Biochemist: The target is an EfeO-type cupredoxin-like domain-containing protein from Myxococcia. Its site mixes greasy and hydroxyl-bearing strand residues with charged loops, so how does a binder cover one without stranding the other?

The target sequence: MRTTNGSRTRARSALALVALIAAAVGCHGPMHGGHHGFTSDTGTIQVVTTEIGGKNVFIPSTIVVTSGHPVKLSIFNTTDVPHGFAIPALNVAEVLPAKAEHEIELPALEGHQVLQIKCHLHEKHRTATLVVLPAREGH

The starting 81-residue minibinder: QNFNKKYRGNYSVDEGIRYIEEMRKLDAEEYKGIKPDEIDWELVESRIRSAAEQLRNFFGIDIPDEIVDKLIEEQKKRLRQ

Backbone model:
């Protein structure tokens, strides 16, 4: 999409991710361009597990949050088989039913963390990463 | 107050780069023992670009495209070794 005034730089791979997420969750998410990726107004983060090129993946494959508050995730499994959503460092392990949405709430997290998200049901499912930025407020 | 204001802190570009570097290390561990022709190179690239986009869009961390490209190329070189 290089005809837009949004100019060229913001539409690249993000366009493909937006199309995939919108199809999976049934709404347009602000995945690209001047706004957050997968976050709703209530702060619930949208995640999809799906198959691309014969590989099972999480989308987005990097999830960025801030510390100090619970984090809500809505995870839609687009595939015909169950998948796992596990964060071993947090003792989280949830089963995502086929063709269904599953909500998960993570506890308040400490900042400065980069944690692995994996499927505990399939070893070859590509992982994702949870990045926890330290919360910072104005004085 | 909209959600973006809650996440807009005073984060530096260097902090954003360090988080992507940590993500790259975890990703590299995942590819241990996987032959280069079996690596999903588009996913390798898209993970880094998606991280940079989220840092920019959610947290105002605007990592220059040149640096994002360098981070991607460094990861590809690492995984080919």
């Amino acid at each position: 999409m290089r005809t837009t005034n949004g100019s060229r730089t913001r539409a690249r791979s993000a366009l493909a991710l937006v199309a995939l997420i919108a199809a999976a969750v049934g709404c347009h998410g602000p995945m690209h361009g001047g706004h957050h990726g997968f976050t709703s107004d209530t702060g619930t983060i949208q995640v999809v597990t799906t198959e691309i090129g014969g590989k099972n993946v999480f989308i987005p494959s990097t999830i960025v949050v801030t510390s100090g508050h619970p984090v809500k995730l809505s995870i839609f499994n687009t595939t015909d088989v169950p998948h796992g959503f596990a964060i071993p460092a947090l003792n989280v392990a949830e089963v995502l039913p086929a063709k269904a949405e599953h909500e998960i709430e993570l506890p308040a997290l400490e900042g400065h963390q980069v944690l692995q998200i994996k499927c505990h049901l399939h070893e070859k499912h590509r992982t994702a990463t949870l990045v926890v930025l330290p919360a910072r407020e104005g004085h | 107050q909209n959600f973006n204001k809650k996440y807009r802190g005073n984060y530096s570009v260097d902090e954003g780069i360090r988080y992507i570097e940590e993500m790259r290390k975890l990703d590299a561990e995942e590819y241990k023992g996987i032959k280069p022709d079996e690596i999903d190179w588009e996913l390798v690239e898209s993970r880094i670009r998606s991280a940079a986009e989220q840092l920019r869009n959610f947290f105002g961390i605007d990592i220059p495209d040149e640096i994002v490209d360098k981070l991607i190329e460094e990861q590809k070189k690492r995984l080919r070794q």

Structural biologist: Mainly with two helices and the preceding loop. All structures and binding changes here are computed, not measured.

Biochemist: The first trial is L26E. This helix 1 leucine rests against target V114. Is the mutation predicted to enhance affinity, reduce it or be neutral?

Structural biologist: Affinity-reducing, in the prediction, so the start remains the working design. No reliable pose emerges, but a carboxylate probably makes a poor neighbour for valine.

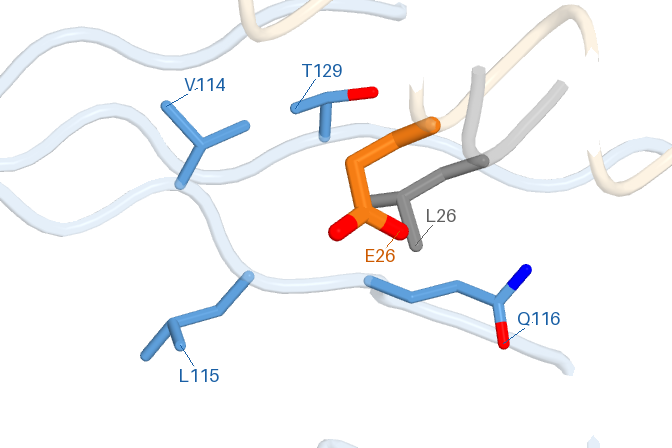
L26E near target V114, L115, Q116 and T129, with the old side chain gray, the new one orange and target residues blue. Each close-up shows one of several predicted models, with close polar atoms joined by dashes; only those that persist from model to model count as bonds in the text.

Biochemist: Next, Y11L/Q54Y/N57T. Loop residue Y11 contacts target L133, P134 and R136, hydrogen-bonding to the P134 backbone. In helix 2, Q54 bonds to the target's T62 backbone, and N57 grazes its M31, H32 and G34. Which way does predicted binding move?

Structural biologist: Steeply downward, with no trustworthy pose. Leucine cannot make tyrosine's side-chain hydrogen bond, which may matter, but no mutation can be blamed individually.

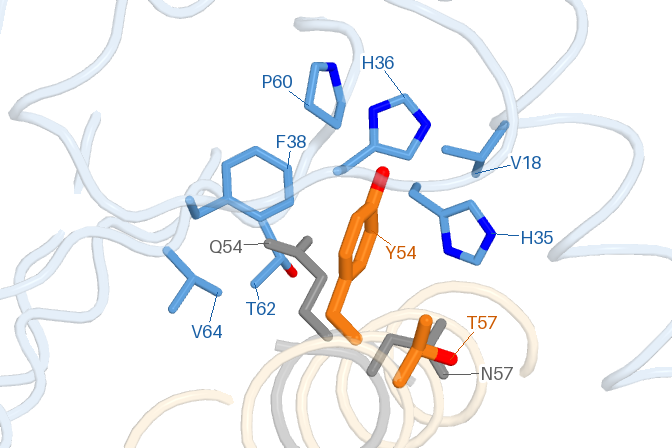
Q54Y and N57T near target H35, H36, F38, P60, T62 and V64.

Biochemist: In D40S/Q54E/L55F, loop residue D40 skims target K55 and R126, Q54 has that backbone bond, and helix 2's L55 meets target V64. Would predicted binding suffer?

Structural biologist: Yes, badly, and the pose is uncertain. Phenylalanine might crowd the valine, though the other mutations could contribute.

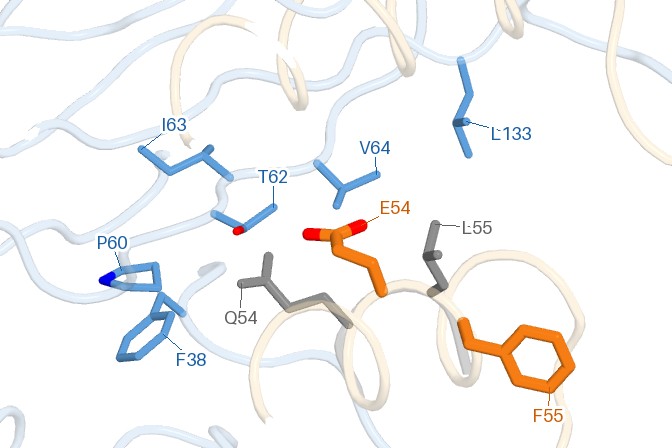
Q54E and L55F overlaid on the earlier pose, near target P60, T62, V64 and L133.

Biochemist: E30, in helix 1, forms a salt bridge with target R126 and hydrogen bonds with T127. How would you categorise E30Q?

Structural biologist: Affinity-neutral in the model, so the working design stands. The pose shifts, and glutamine bonds to target Q116 while still touching T127, perhaps compensating for the lost bridge.

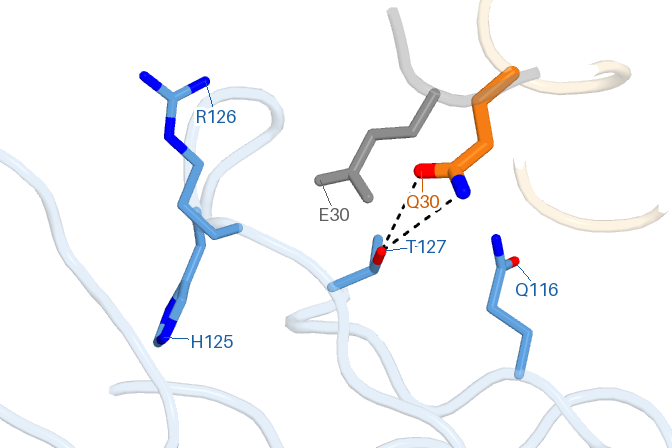
E30Q among target Q116, H125, R126 and T127.

Biochemist: F3P/N4F changes two N-terminal loop residues, neither in steady contact with the target. Which direction does binding take?

Structural biologist: Sharply upward, by prediction, making this the working design. In a shifted pose, P3 meets target G43, F4 covers I45, V65 and T66, and the binder's Y7 gains target A135 and R136. Burying the ring on nonpolar surface plausibly helps, and proline may stiffen the loop, but their shares are unknown.

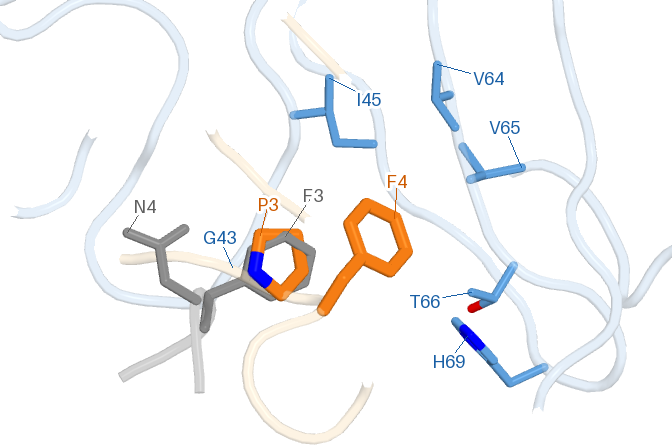
F3P and N4F near target G43, I45, V65 and T66, with the old binder overlaid on the new pose.

Biochemist: Now P3I/S50A. P3 touches target G43, and S50, in helix 2, bonds to the target backbone at S61 and T62. Would binding suffer?

Structural biologist: Yes, heavily, the prediction says. The pose moves and neither new residue keeps steady contact. Losing the hydroxyl, proline's rigidity or both could be responsible.

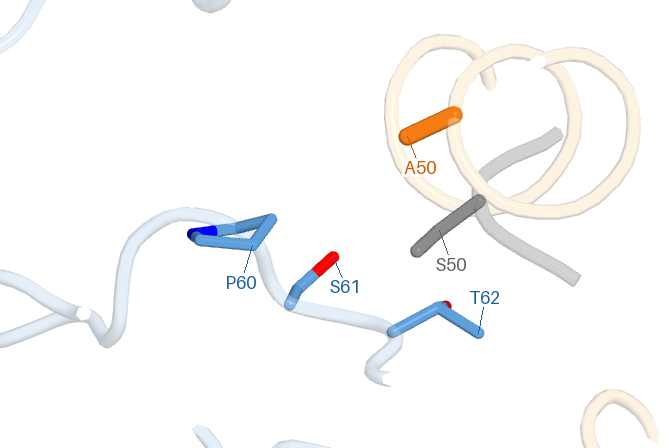
S50A beside target P60, S61 and T62.

Biochemist: M23, in helix 1, lies against target T62, V114 and T129. Where do you class M23I?

Structural biologist: As affinity-enhancing in the prediction, and it joins the working design. Isoleucine contacts target T129 and V131, and the binder's L55 reaches target L133. A compact, branched side chain probably fits this strand surface better than flexible methionine.

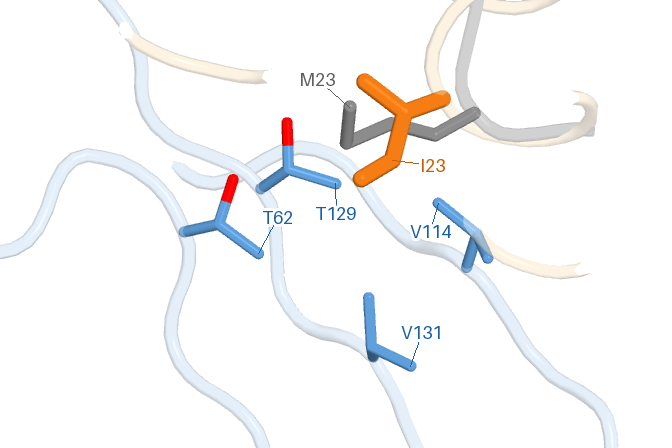
M23I among target T62, V114, T129 and V131.

Biochemist: E45, in helix 2, has no lasting target contact. Which way does E45N move binding?

Structural biologist: Nowhere; predicted binding stays about flat, and the mutation is not kept. Asparagine makes no steady contact either, which likely explains the indifference.

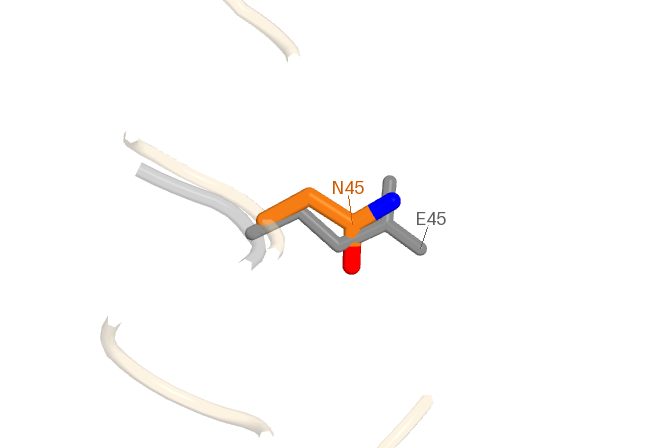
E45N, with the old binder overlaid on the new pose and no target residue close enough to draw.

Biochemist: Consider R8W/D40Y, both in loops. R8 has no steady partner, while D40 now forms a salt bridge with target R126. Would binding suffer?

Structural biologist: Yes, a large loss is predicted. W8 finds no partner, and Y40 lies against target K55 and R126 without a countercharge. The binder's E42 also loses its bridge to R126, and F4 leaves target I45 and V65. Either mutation could be disturbing the fit.

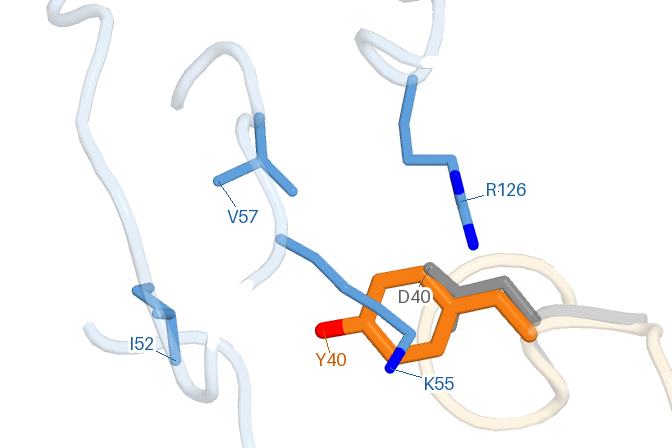
D40Y near target I52, K55, V57 and R126, with the old binder overlaid on the new pose.

Biochemist: Loop residue K6 forms salt bridges with target D41 and E137. What category does K6S fall into?

Structural biologist: Strongly affinity-reducing, as modelled. Serine only brushes target R136, the pose shifts, and F4 again leaves target I45 and V65. Lysine's charge and reach seem to hold the loop in place.

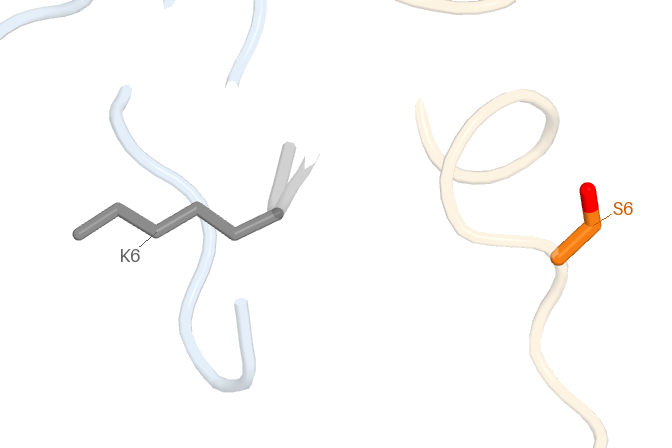
K6S, with the old binder overlaid on the new pose and no target residue within drawing range.

Biochemist: In E45K/S46M/E73R, helix 2's S46 hydrogen-bonds to target S61, while E45 and helix 3's E73 lack steady contacts. Which way does binding go?

Structural biologist: Upward in the prediction, and all three enter the working design. M46 only grazes target I52 and S61, while K45 and R73 make no steady contact. Target R126 trades the binder's D40 and E42 for E30, and the binder's Y19 gains target V114. The effect may be indirect, as the new residues' own contacts don't explain it.

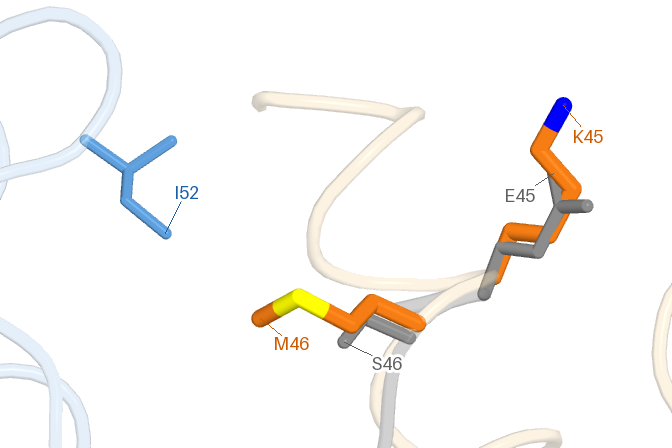
S46M and E45K with target I52, the old binder overlaid on the new pose.

Biochemist: Then R18Y/L43N/M46D. Helix 1's R18 has no steady contact, helix 2's L43 leans on target K55 and V57, and M46 has those light touches. Would binding suffer?

Structural biologist: Yes, it is expected to. Y18 finds no partner, N43 meets target R126 instead, and D46 skims S61. Giving up nonpolar contact may cost something, but the mutations are confounded.

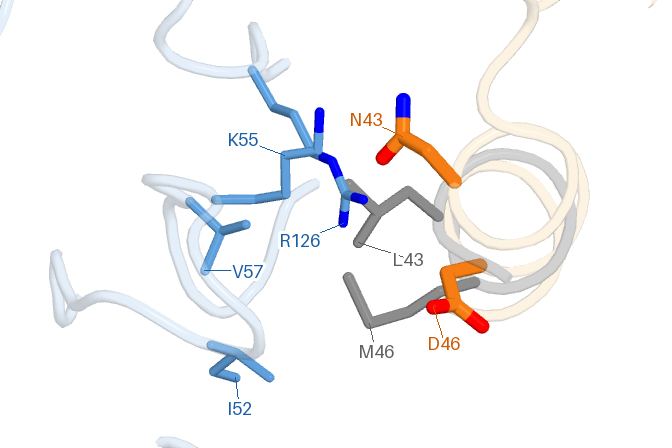
L43N and M46D near target I52, K55, V57 and R126.

Biochemist: How do you categorise R18Y alone, replacing that unpartnered arginine?

Structural biologist: Affinity-reducing, by prediction. Tyrosine reaches target H112, but the binder's P3, F4 and F58 lose target G43, T66 and V64, respectively. The new contact apparently doesn't repay those losses, and this mutation might account for the previous drop too.

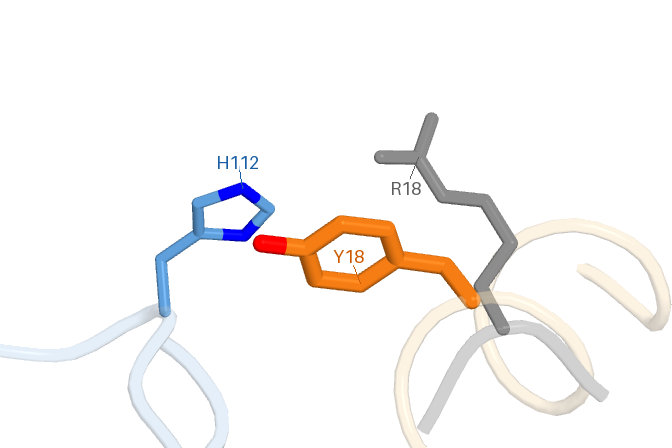
R18Y beside target H112.

Biochemist: In Q1E/Q54E, the N-terminal Q1 brushes target S40 and D41, and Q54 now rests against target P60 and V64. Which direction does binding move?

Structural biologist: It stays roughly level in the model, and the working design is unchanged. E1 skims target F38, and E54 keeps both contacts, probably because glutamate shares glutamine's shape. That hints that Q54E was not the main problem in D40S/Q54E/L55F, although the background differed.

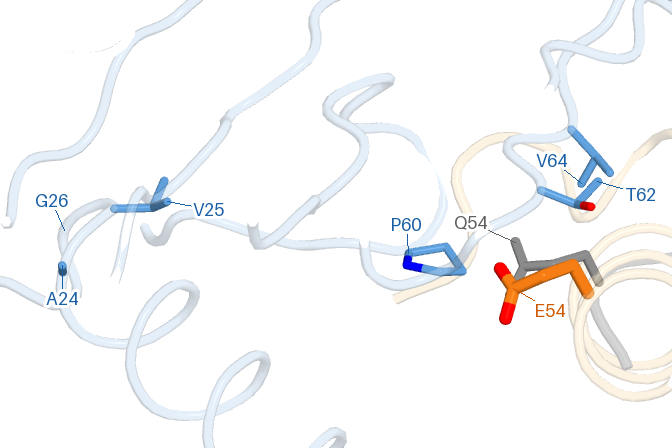
Q54E near target G26, P60, T62 and V64.

Biochemist: If Q54L put leucine in place of that glutamine beside target P60 and V64, would binding suffer?

Structural biologist: Yes, severely, according to the prediction. Leucine contacts target T62 and V64, but the pose shifts, pulling P3 from target G43 and F4 from I45 and V65. The position seems to prefer an unbranched stem with a polar tip, despite its greasy neighbours.

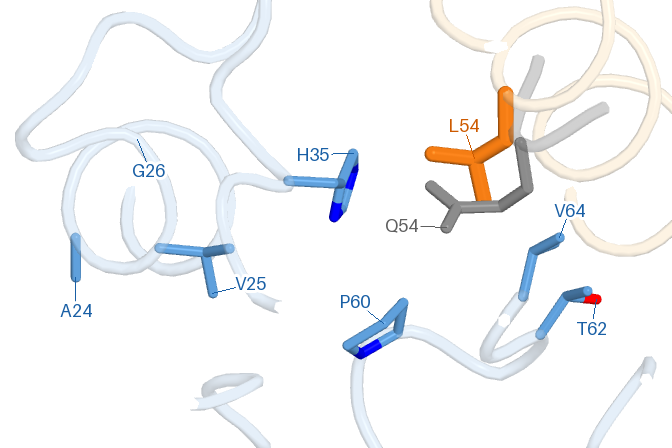
Q54L near target G26, P60, T62 and V64.

Biochemist: L26 now only lightly touches target V114 and T129. How would you class L26K?

Structural biologist: Strongly affinity-reducing in the prediction, with no dependable pose. Both charges have now fared poorly here, suggesting that leucine shields nonpolar surface or supports the binder's own fold.

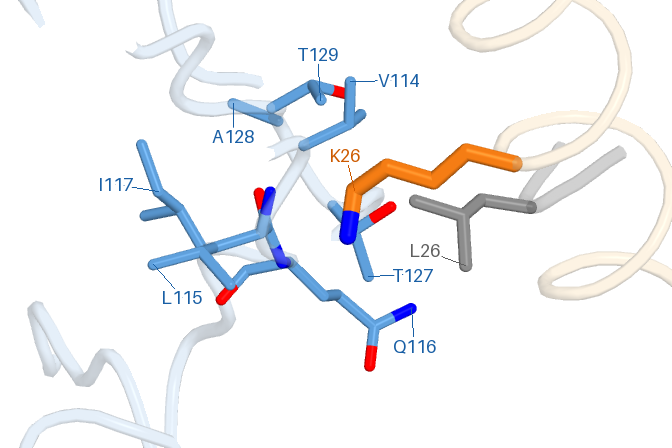
L26K overlaid on the earlier pose, near target V114, Q116, T127 and T129.

Biochemist: Which design is best overall?

Structural biologist: The one carrying F3P/N4F/M23I/E45K/S46M/E73R. It is predicted to bind far better than the start, with a confidently modelled interface.

Its sequence: QNPFKKYRGNYSVDEGIRYIEEIRKLDAEEYKGIKPDEIDWELVKMRIRSAAEQLRNFFGIDIPDEIVDKLIREQKKRLRQ

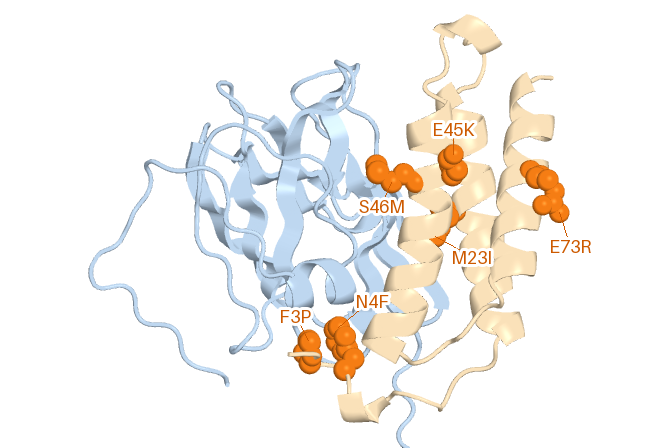
The final complex, with the target pale blue, the binder pale orange and side chains that differ from the start as orange spheres.

Biochemist: So what does this target want from a binder?

Structural biologist: The predictions favor nonpolar cover for its strands: P3 with F4 over target G43, I45, V65 and T66, branched I23 on T129 and V131, and uncharged leucine at binder position 26. The binder's Y19, L55, F58 and F59 extend that cover across target V114, V64 and L133, though none was tested alone.

Around it, they favor specific polar partners: K6 for target E137, Y11 and E15 for the P134 to R136 stretch, S50 for the S61 backbone, and E30 and R47 for T127. Of these, K6 has the clearest support. Glutamine or glutamate appears acceptable at binder positions 30 and 54.

They argue against charge at binder position 26, serine at 6, tyrosine at 18 and leucine at 54, and against buying a local contact at the cost of dislodging the N-terminal loop.